# Replacements in a nanobody against a SnoaL-like domain-containing protein

The target was a SnoaL-like domain-containing protein from Actinomycetes.

Target sequence: MATELTLTQTEEIRRLFALFSHVFDNGEVDALDQVFAADGAIELARTGSVFQGLDAIRKFNLSLGEHSPDHHTVDTVLSVDEDGTVRGRSRYLAILPDGSLHNGDYFDVLVHTEAGWRIAYRRSVPRYPLAGLH

Starting nanobody (both chains numbered sequentially): EVQLVESGGGLVQPGGSLRLSCTASGMVSNILGMGWYRQAPGNQRELAATISDDGDIDYADSVKGRFTISRDKNTVYLQMNSLKPEDTAVYYCHLIRLKGDRGIKIYWGQGTQVTVSS

A model of the two together, with the target as the first chain:
């Protein structure tokens, strides 16, 4: 049915991506249900590692500890497929505690729940620095 | 219940070629992507190639120009040319699908051995 996102839906999704950074980067793991769908998943493209479900995502978040980068999601492009699937493509910029920078892409699938928009799937694809240069 | 059936692995000399295939059996809808990951003994699993349902392709730097991924419906292929000993690994088929409107399902094949040796 819905073939295009409204301006309001677009802004809600952009706010969701901002909330991801605040919640995830600050280690506020109890609030990750405000960002991810209950059966949502993060996939790290480099290894194919998948953290599916809120418990797995929380554990992944906690595993980063003091070395967790701050993430800034920018350059977001949203689209709706013919079957109604909502997708996001964003650039992320990550700042590590030592001040070094990394960037990459998020390829997202978004769902609308009774509680609002949630990330159902986020594939994180690193760009720079190139693999093996960290 | 989705099963991934892999084929095409084997022993080949350096410079040779192999073509892997992987077919998803069962009722599979809303495939978000398919691909190949590989793991050599003692190493972490790493990306070889993936192809999304919208045609976006991602290759590991180490295989760019030598490997070509393609997909026809529920089957994904990996054409591997100019094989090197460092390509020796178990290659795992990978599939991600959207289940209904809320979640995803991730599937891995059992793996197929590729050995590149003189």

All structures and effects were predicted by computation, and none was measured in an experiment.

## I104V

In the starting design, which served as the first template, CDR3 residue I104 lay against target A41 and Y121 and made a backbone hydrogen bond to Q52. With valine, predicted affinity increased greatly, and the variant became the template.

V104 kept the Q52 bond and the Y121 contact, exchanged target A41 for A120, and added a backbone-to-backbone hydrogen bond with D39. Nearby, binder R102 gained a backbone bond to target A38, and binder D101 reached target T113. The shorter side chain probably let CDR3 settle closer to the target loop around D39.

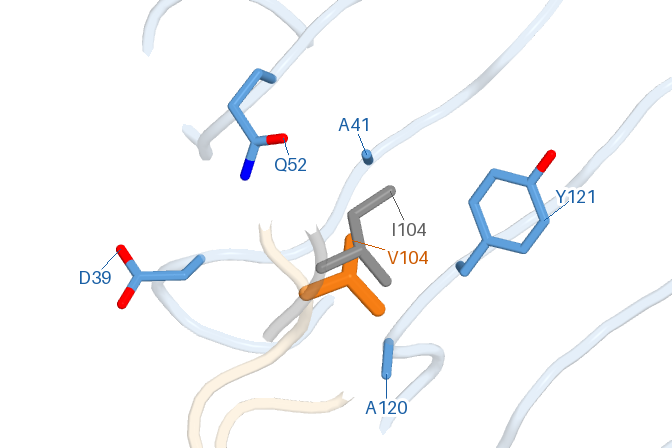
I104V, with the old side chain in gray, the new one in orange, and target D39, A41, Q52, A120 and Y121 in blue. The close-ups each come from a single predicted structure, whose polar contacts are dashed; the discussion ignores those that don't recur across predictions.

## R102N

R102 in CDR3 paired its backbone with those of target A38 and D39 and formed a salt bridge with D39. The asparagine variant scored below the template and was set aside. N102 retained only the backbone bond to D39, suggesting that the long, positive side chain helped hold CDR3 against this acidic site.

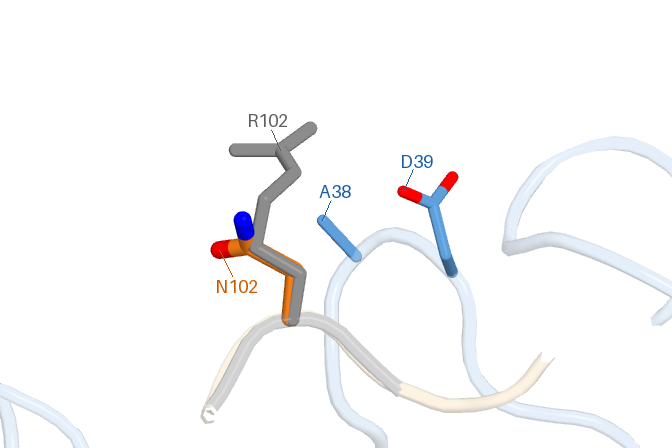
R102N beside target A38 and D39.

## D56E

D56 in CDR2 had no consistent target contact in this template. Lengthening it to glutamate was predicted to be tolerated, without benefit, and the template was retained. E56 reached target F107, while binder D54 met target R87. These added contacts apparently contributed little.

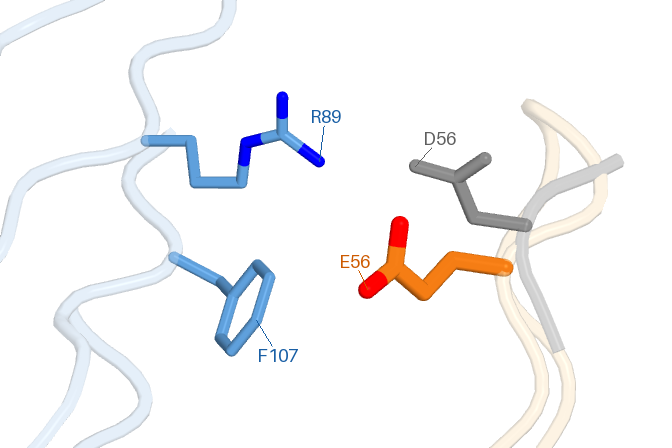
D56E with target R89 and F107.

## S52A + D56I + D101P

Neither S52 nor D56 in CDR2 engaged the target steadily, while D101 in CDR3 rested against target T113. The combined variant was expected to be a weaker binder and was not adopted.

A52 made no lasting contact, I56 met target F107, and P101 only grazed target A37 and V111 to T113. Other binder residues gained contacts, so the contacts did not explain the decrease. Proline may have constrained CDR3, but its effect was not isolated.

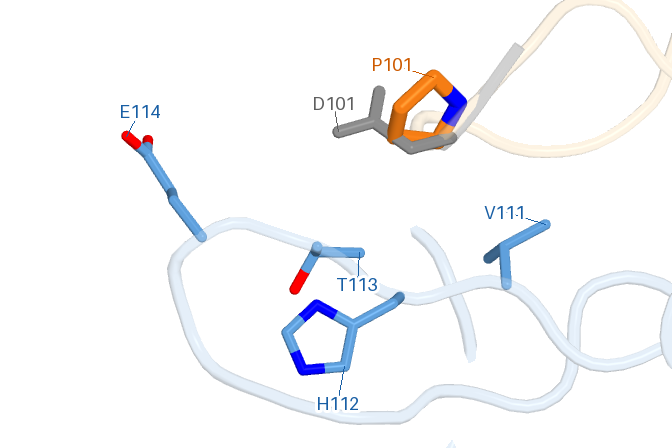
D101P near target V111, H112, T113 and E114.

## R102E

This replacement reversed the charge of binder R102, which bonded to the backbone of target A38 and D39 and paired with the D39 carboxylate. It was predicted to be severely damaging, and arginine stayed.

E102 scarcely reached target D39, which also lost its salt bridge to binder K99 and its backbone bond to binder V104. Repulsion between the carboxylates probably loosened this stretch of CDR3. That would fit the ranking at this position: positive arginine, then neutral asparagine, then negative glutamate.

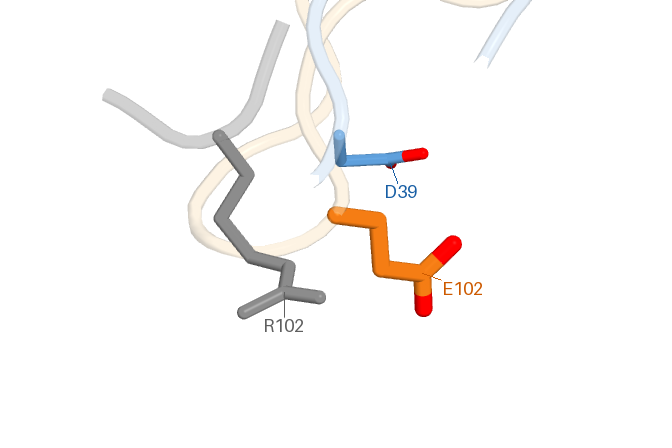
R102E near target D39, with the old binder laid onto the new pose.

## D58N

D58 in CDR2 formed a salt bridge with target R123. Its replacement by asparagine scored above the template and was carried forward.

N58 instead lay against target A45 and hydrogen-bonded to its backbone. In the framework, Y37 exchanged a hydrogen bond to target E43 for one to the G48 backbone, and binder L47 met target T47. Unlike a carboxylate, an amide can donate a hydrogen bond, which may have suited the exposed backbone of this target loop well enough to outweigh the lost salt bridge.

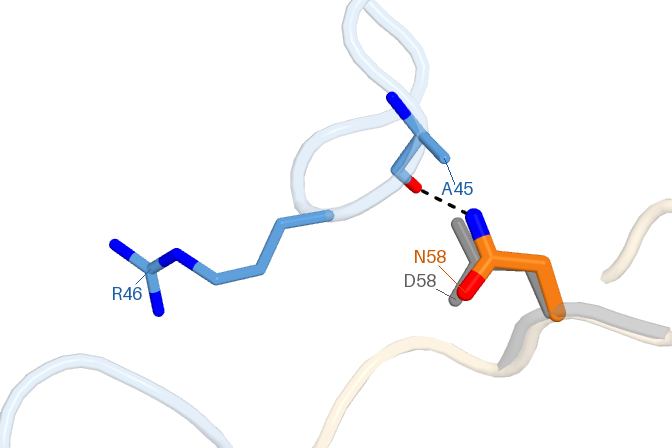
D58N near target A45 and R46, with the old binder laid onto the new pose.

## D54T + I96T + D101F

In the new template, D54 in CDR2 formed a salt bridge with target R123, while I96 and D101 in CDR3 contacted target Y121 and T113, respectively. Predicted affinity decreased sharply with the three replacements, and none was kept.

T54 only brushed target R87, T96 nearly lost Y121, and F101 remained on T113. Binder D56 also lost its salt bridge to R123. Reduced charge pairing and poorer hydrophobic contact were both plausible causes, but they could not be separated.

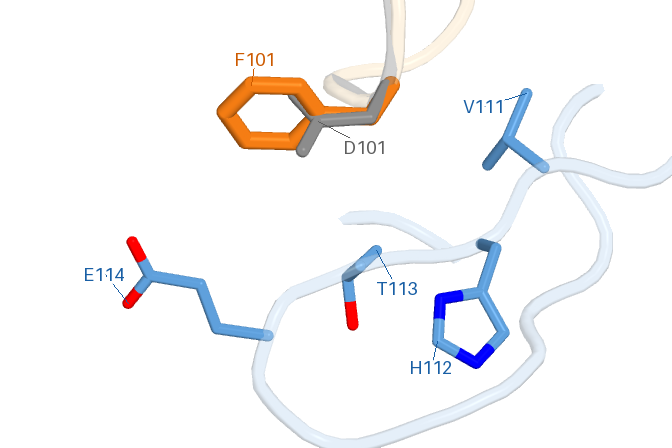
D101F near target V111, H112, T113 and E114.

## D56E + G100Y + G103I

Binder D56 now lay along target R123 in a salt bridge. In CDR3, G100 lightly touched target V111, and G103 skirted target A37, D39, G40 and A120. The variant scored far below the template and was discarded.

The binder shifted on the target, rearranging its framework contacts. E56 moved to target F107, Y100 found no stable partner, and I103 pressed against D39. Because D56E alone had been tolerated in an earlier template, the lost glycines were the likelier cause, through added bulk or reduced backbone freedom.

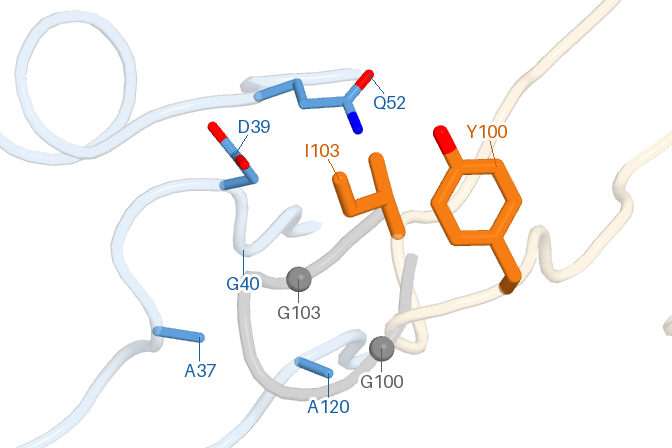
G103I and G100Y with target A37, D39, G40, Q52 and A120.

## D101V

Binder D101, which rested on target T113, was replaced by valine. Predicted affinity was essentially unchanged, and the template stood. V101 made only glancing contact with target A37 and V111 to T113, and binder V104 lost target Y121. The negative charge at position 101 therefore seemed dispensable.

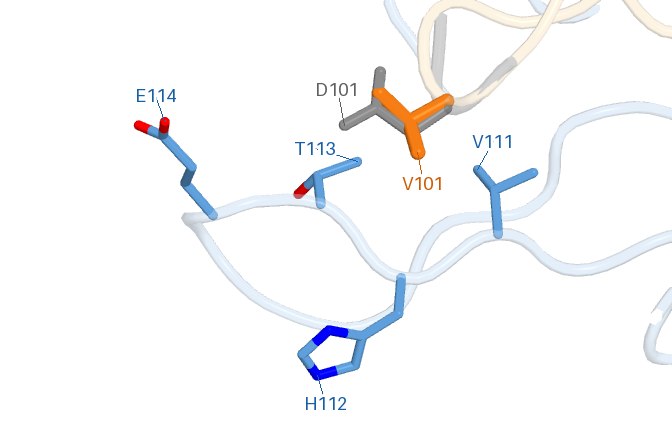
D101V near target V111, H112, T113 and E114.

## L32F + D56W + K99H

L32 in CDR1 sat against target V109 and Y121, while binder D56 and K99 formed salt bridges with target R123 and D39, respectively. This variant was expected to be a much weaker binder and was dropped.

F32 added target T85, W56 lay across target F107 and R123, and H99 hardly reached D39. Both salt bridges disappeared, as did contacts made by binder L47 and L98. The added aromatic surface apparently did not make up for these losses, although no single replacement could be blamed.

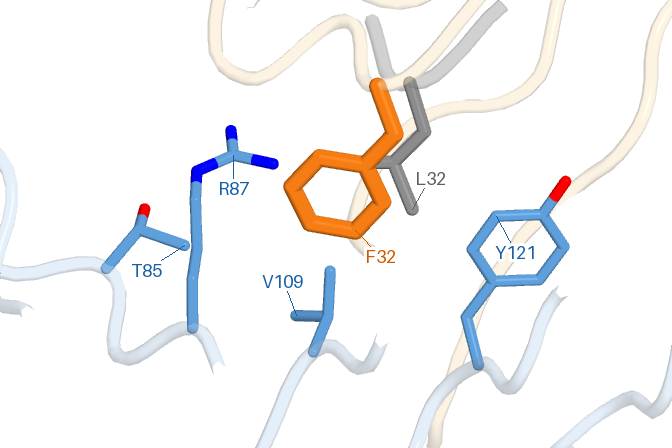
L32F among target T85, R87, V109 and Y121.

## N30K + D101A + K105A

N30 in CDR1 was in marginal contact with target D83 and T85. In CDR3, D101 rested on target T113 and K105 grazed target Q52. Together the replacements were predicted to be advantageous, and the variant became the template.

All three new residues touched the target only lightly. Binder K99 gained closer contact with target D39, while binder N58 lost its hydrogen bond to target A45. These small changes did not explain the gain. Lysine near target D83 may have improved the electrostatics, but no replacement was tested alone.

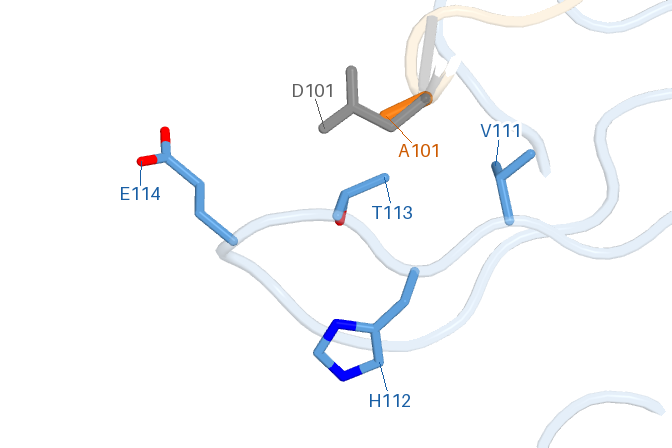
D101A near target V111, H112, T113 and E114.

## G103R

Binder G103 lay just within reach of target A37, D39, G40 and A120. Arginine here caused a large decrease in predicted affinity, so glycine was retained.

R103 made only faint contact with target D39 and Q52. The binder shifted, and framework L47 lost target T47 and G48, as in the variant containing G103I. Both results suggested that this part of CDR3 had no room for a large side chain or needed a conformation favored by glycine.

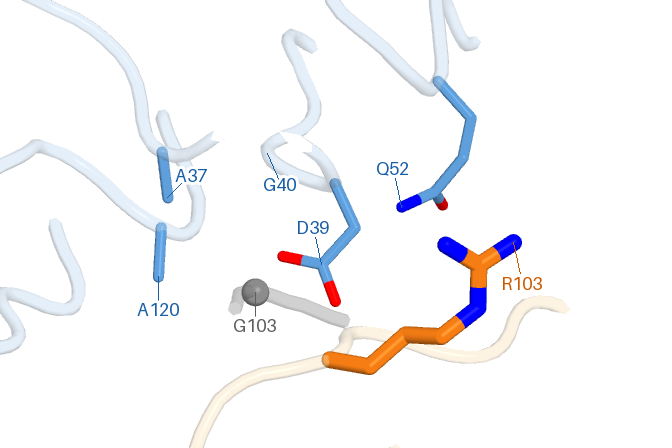
G103R with target A37, D39, G40, Q52 and A120.

## I57T

I57 in CDR2 had no persistent contact with the target. The threonine variant scored about level with the template and was not carried forward. T57 was likewise unengaged, which probably explained the tolerance. Binder N58 regained its bond to target A45, while binder D54 lost its salt bridge to target R123.

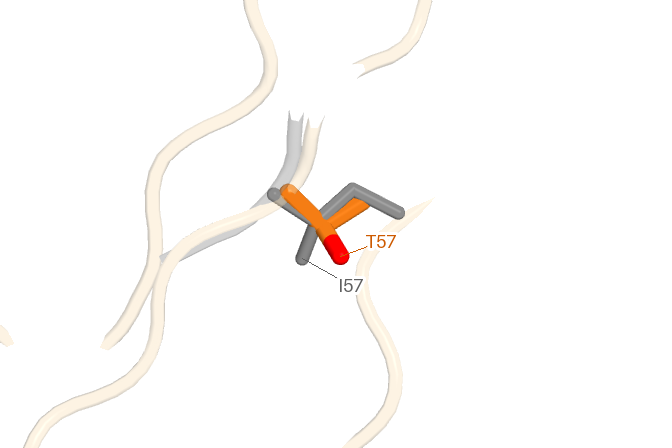
I57T, with no target residue close enough to be drawn.

## D56N

Binder D56 lay against target R123 and formed a salt bridge with it. Asparagine was predicted to be tolerated, with no clear gain, and the template stayed. N56 remained against R123 and hydrogen-bonded to it, so a neutral polar group appeared able to stand in for the charge.

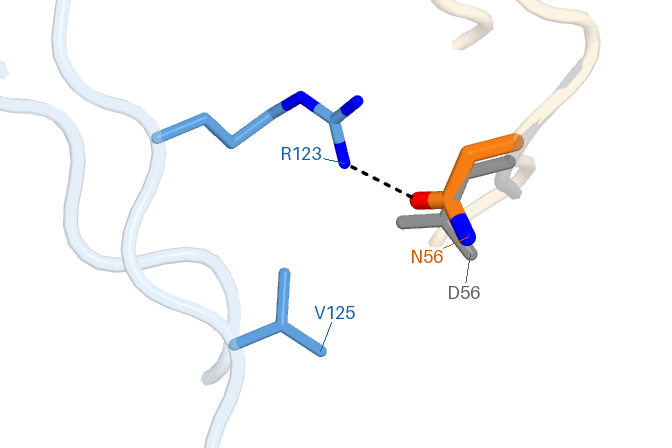
D56N beside target R123 and V125.

## L32F

Binder L32, in contact with target V109 and Y121, was this time replaced alone. The variant was expected to be a weaker binder, and leucine was kept.

F32 preserved both contacts and added target T85 and R87, but binder L98 lost its hold on V109. The larger ring may have crowded this neighbor. The same loss had occurred in L32F + D56W + K99H, whose steeper decrease suggested a further cost from the other replacements.

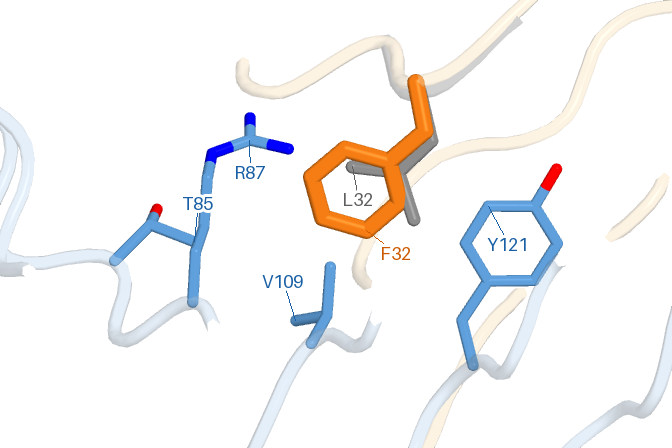
L32F with target T85, R87, V109 and Y121.

## D54F + D56N + V104A

Binder D54 and D56 both formed salt bridges with target R123. Binder V104 touched target Q52 and Y121 and made backbone hydrogen bonds to D39 and Q52. The variant scored about the same as the template and did not replace it.

F54 spread over target R87, F107, D108, V109 and Y121, while N56 met F107 and hydrogen-bonded to R123. A104 kept its backbone bonds but lost its side-chain contacts. Gains around F54 may have offset the losses elsewhere, although the variant did not separate these effects.

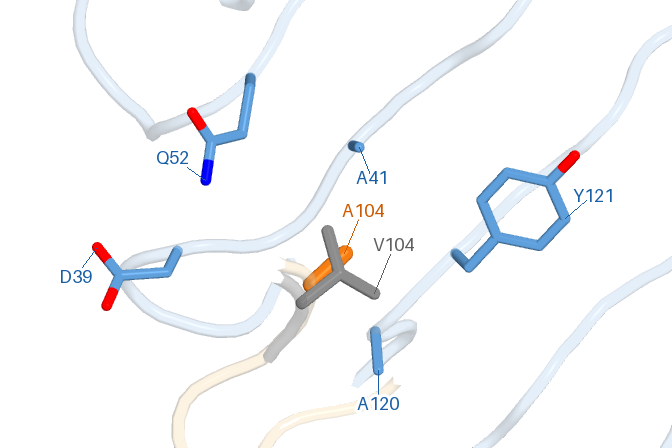
V104A with target D39, A41, Q52, A120 and Y121.

## N30K + D58N + D101A + I104V + K105A

The best design carried these five replacements and was expected to be a much stronger binder than the starting nanobody. Its interface was modelled with confidence.

Final sequence: EVQLVESGGGLVQPGGSLRLSCTASGMVSKILGMGWYRQAPGNQRELAATISDDGDINYADSVKGRFTISRDKNTVYLQMNSLKPEDTAVYYCHLIRLKGARGVAIYWGQGTQVTVSS

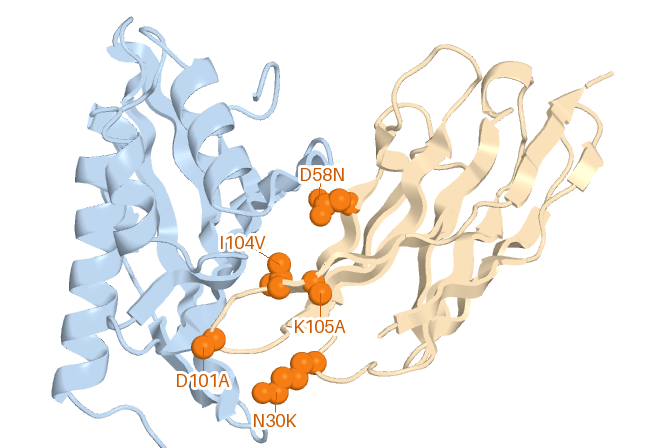
The final complex, with the target in pale blue, the binder in pale orange, and the side chains that differ from the start as orange spheres.

The predictions favored a CDR3 fitted closely to the target loop around D39, with backbone hydrogen bonds from binder positions 102 and 104. The preferred arrangement had positive side chains at 99 and 102, glycine at 103, and valine rather than isoleucine at 104. Beside it, the binder's aliphatic L32, I96 and L98 covered target V109 and Y121.

In CDR2, acidic D53, D54 and D56 faced target R87 and R123, although asparagine sufficed at 56 and phenylalanine at 54 was tolerated in combination. Asparagine was preferred over aspartate at 58, where it joined framework Y37 and L47 along target A45 to G48. Binder positions 57 and 101 accepted some variation. The predictions argued against removing or, above all, reversing the charge at 102, and against a bulky residue at 103 or phenylalanine at 32.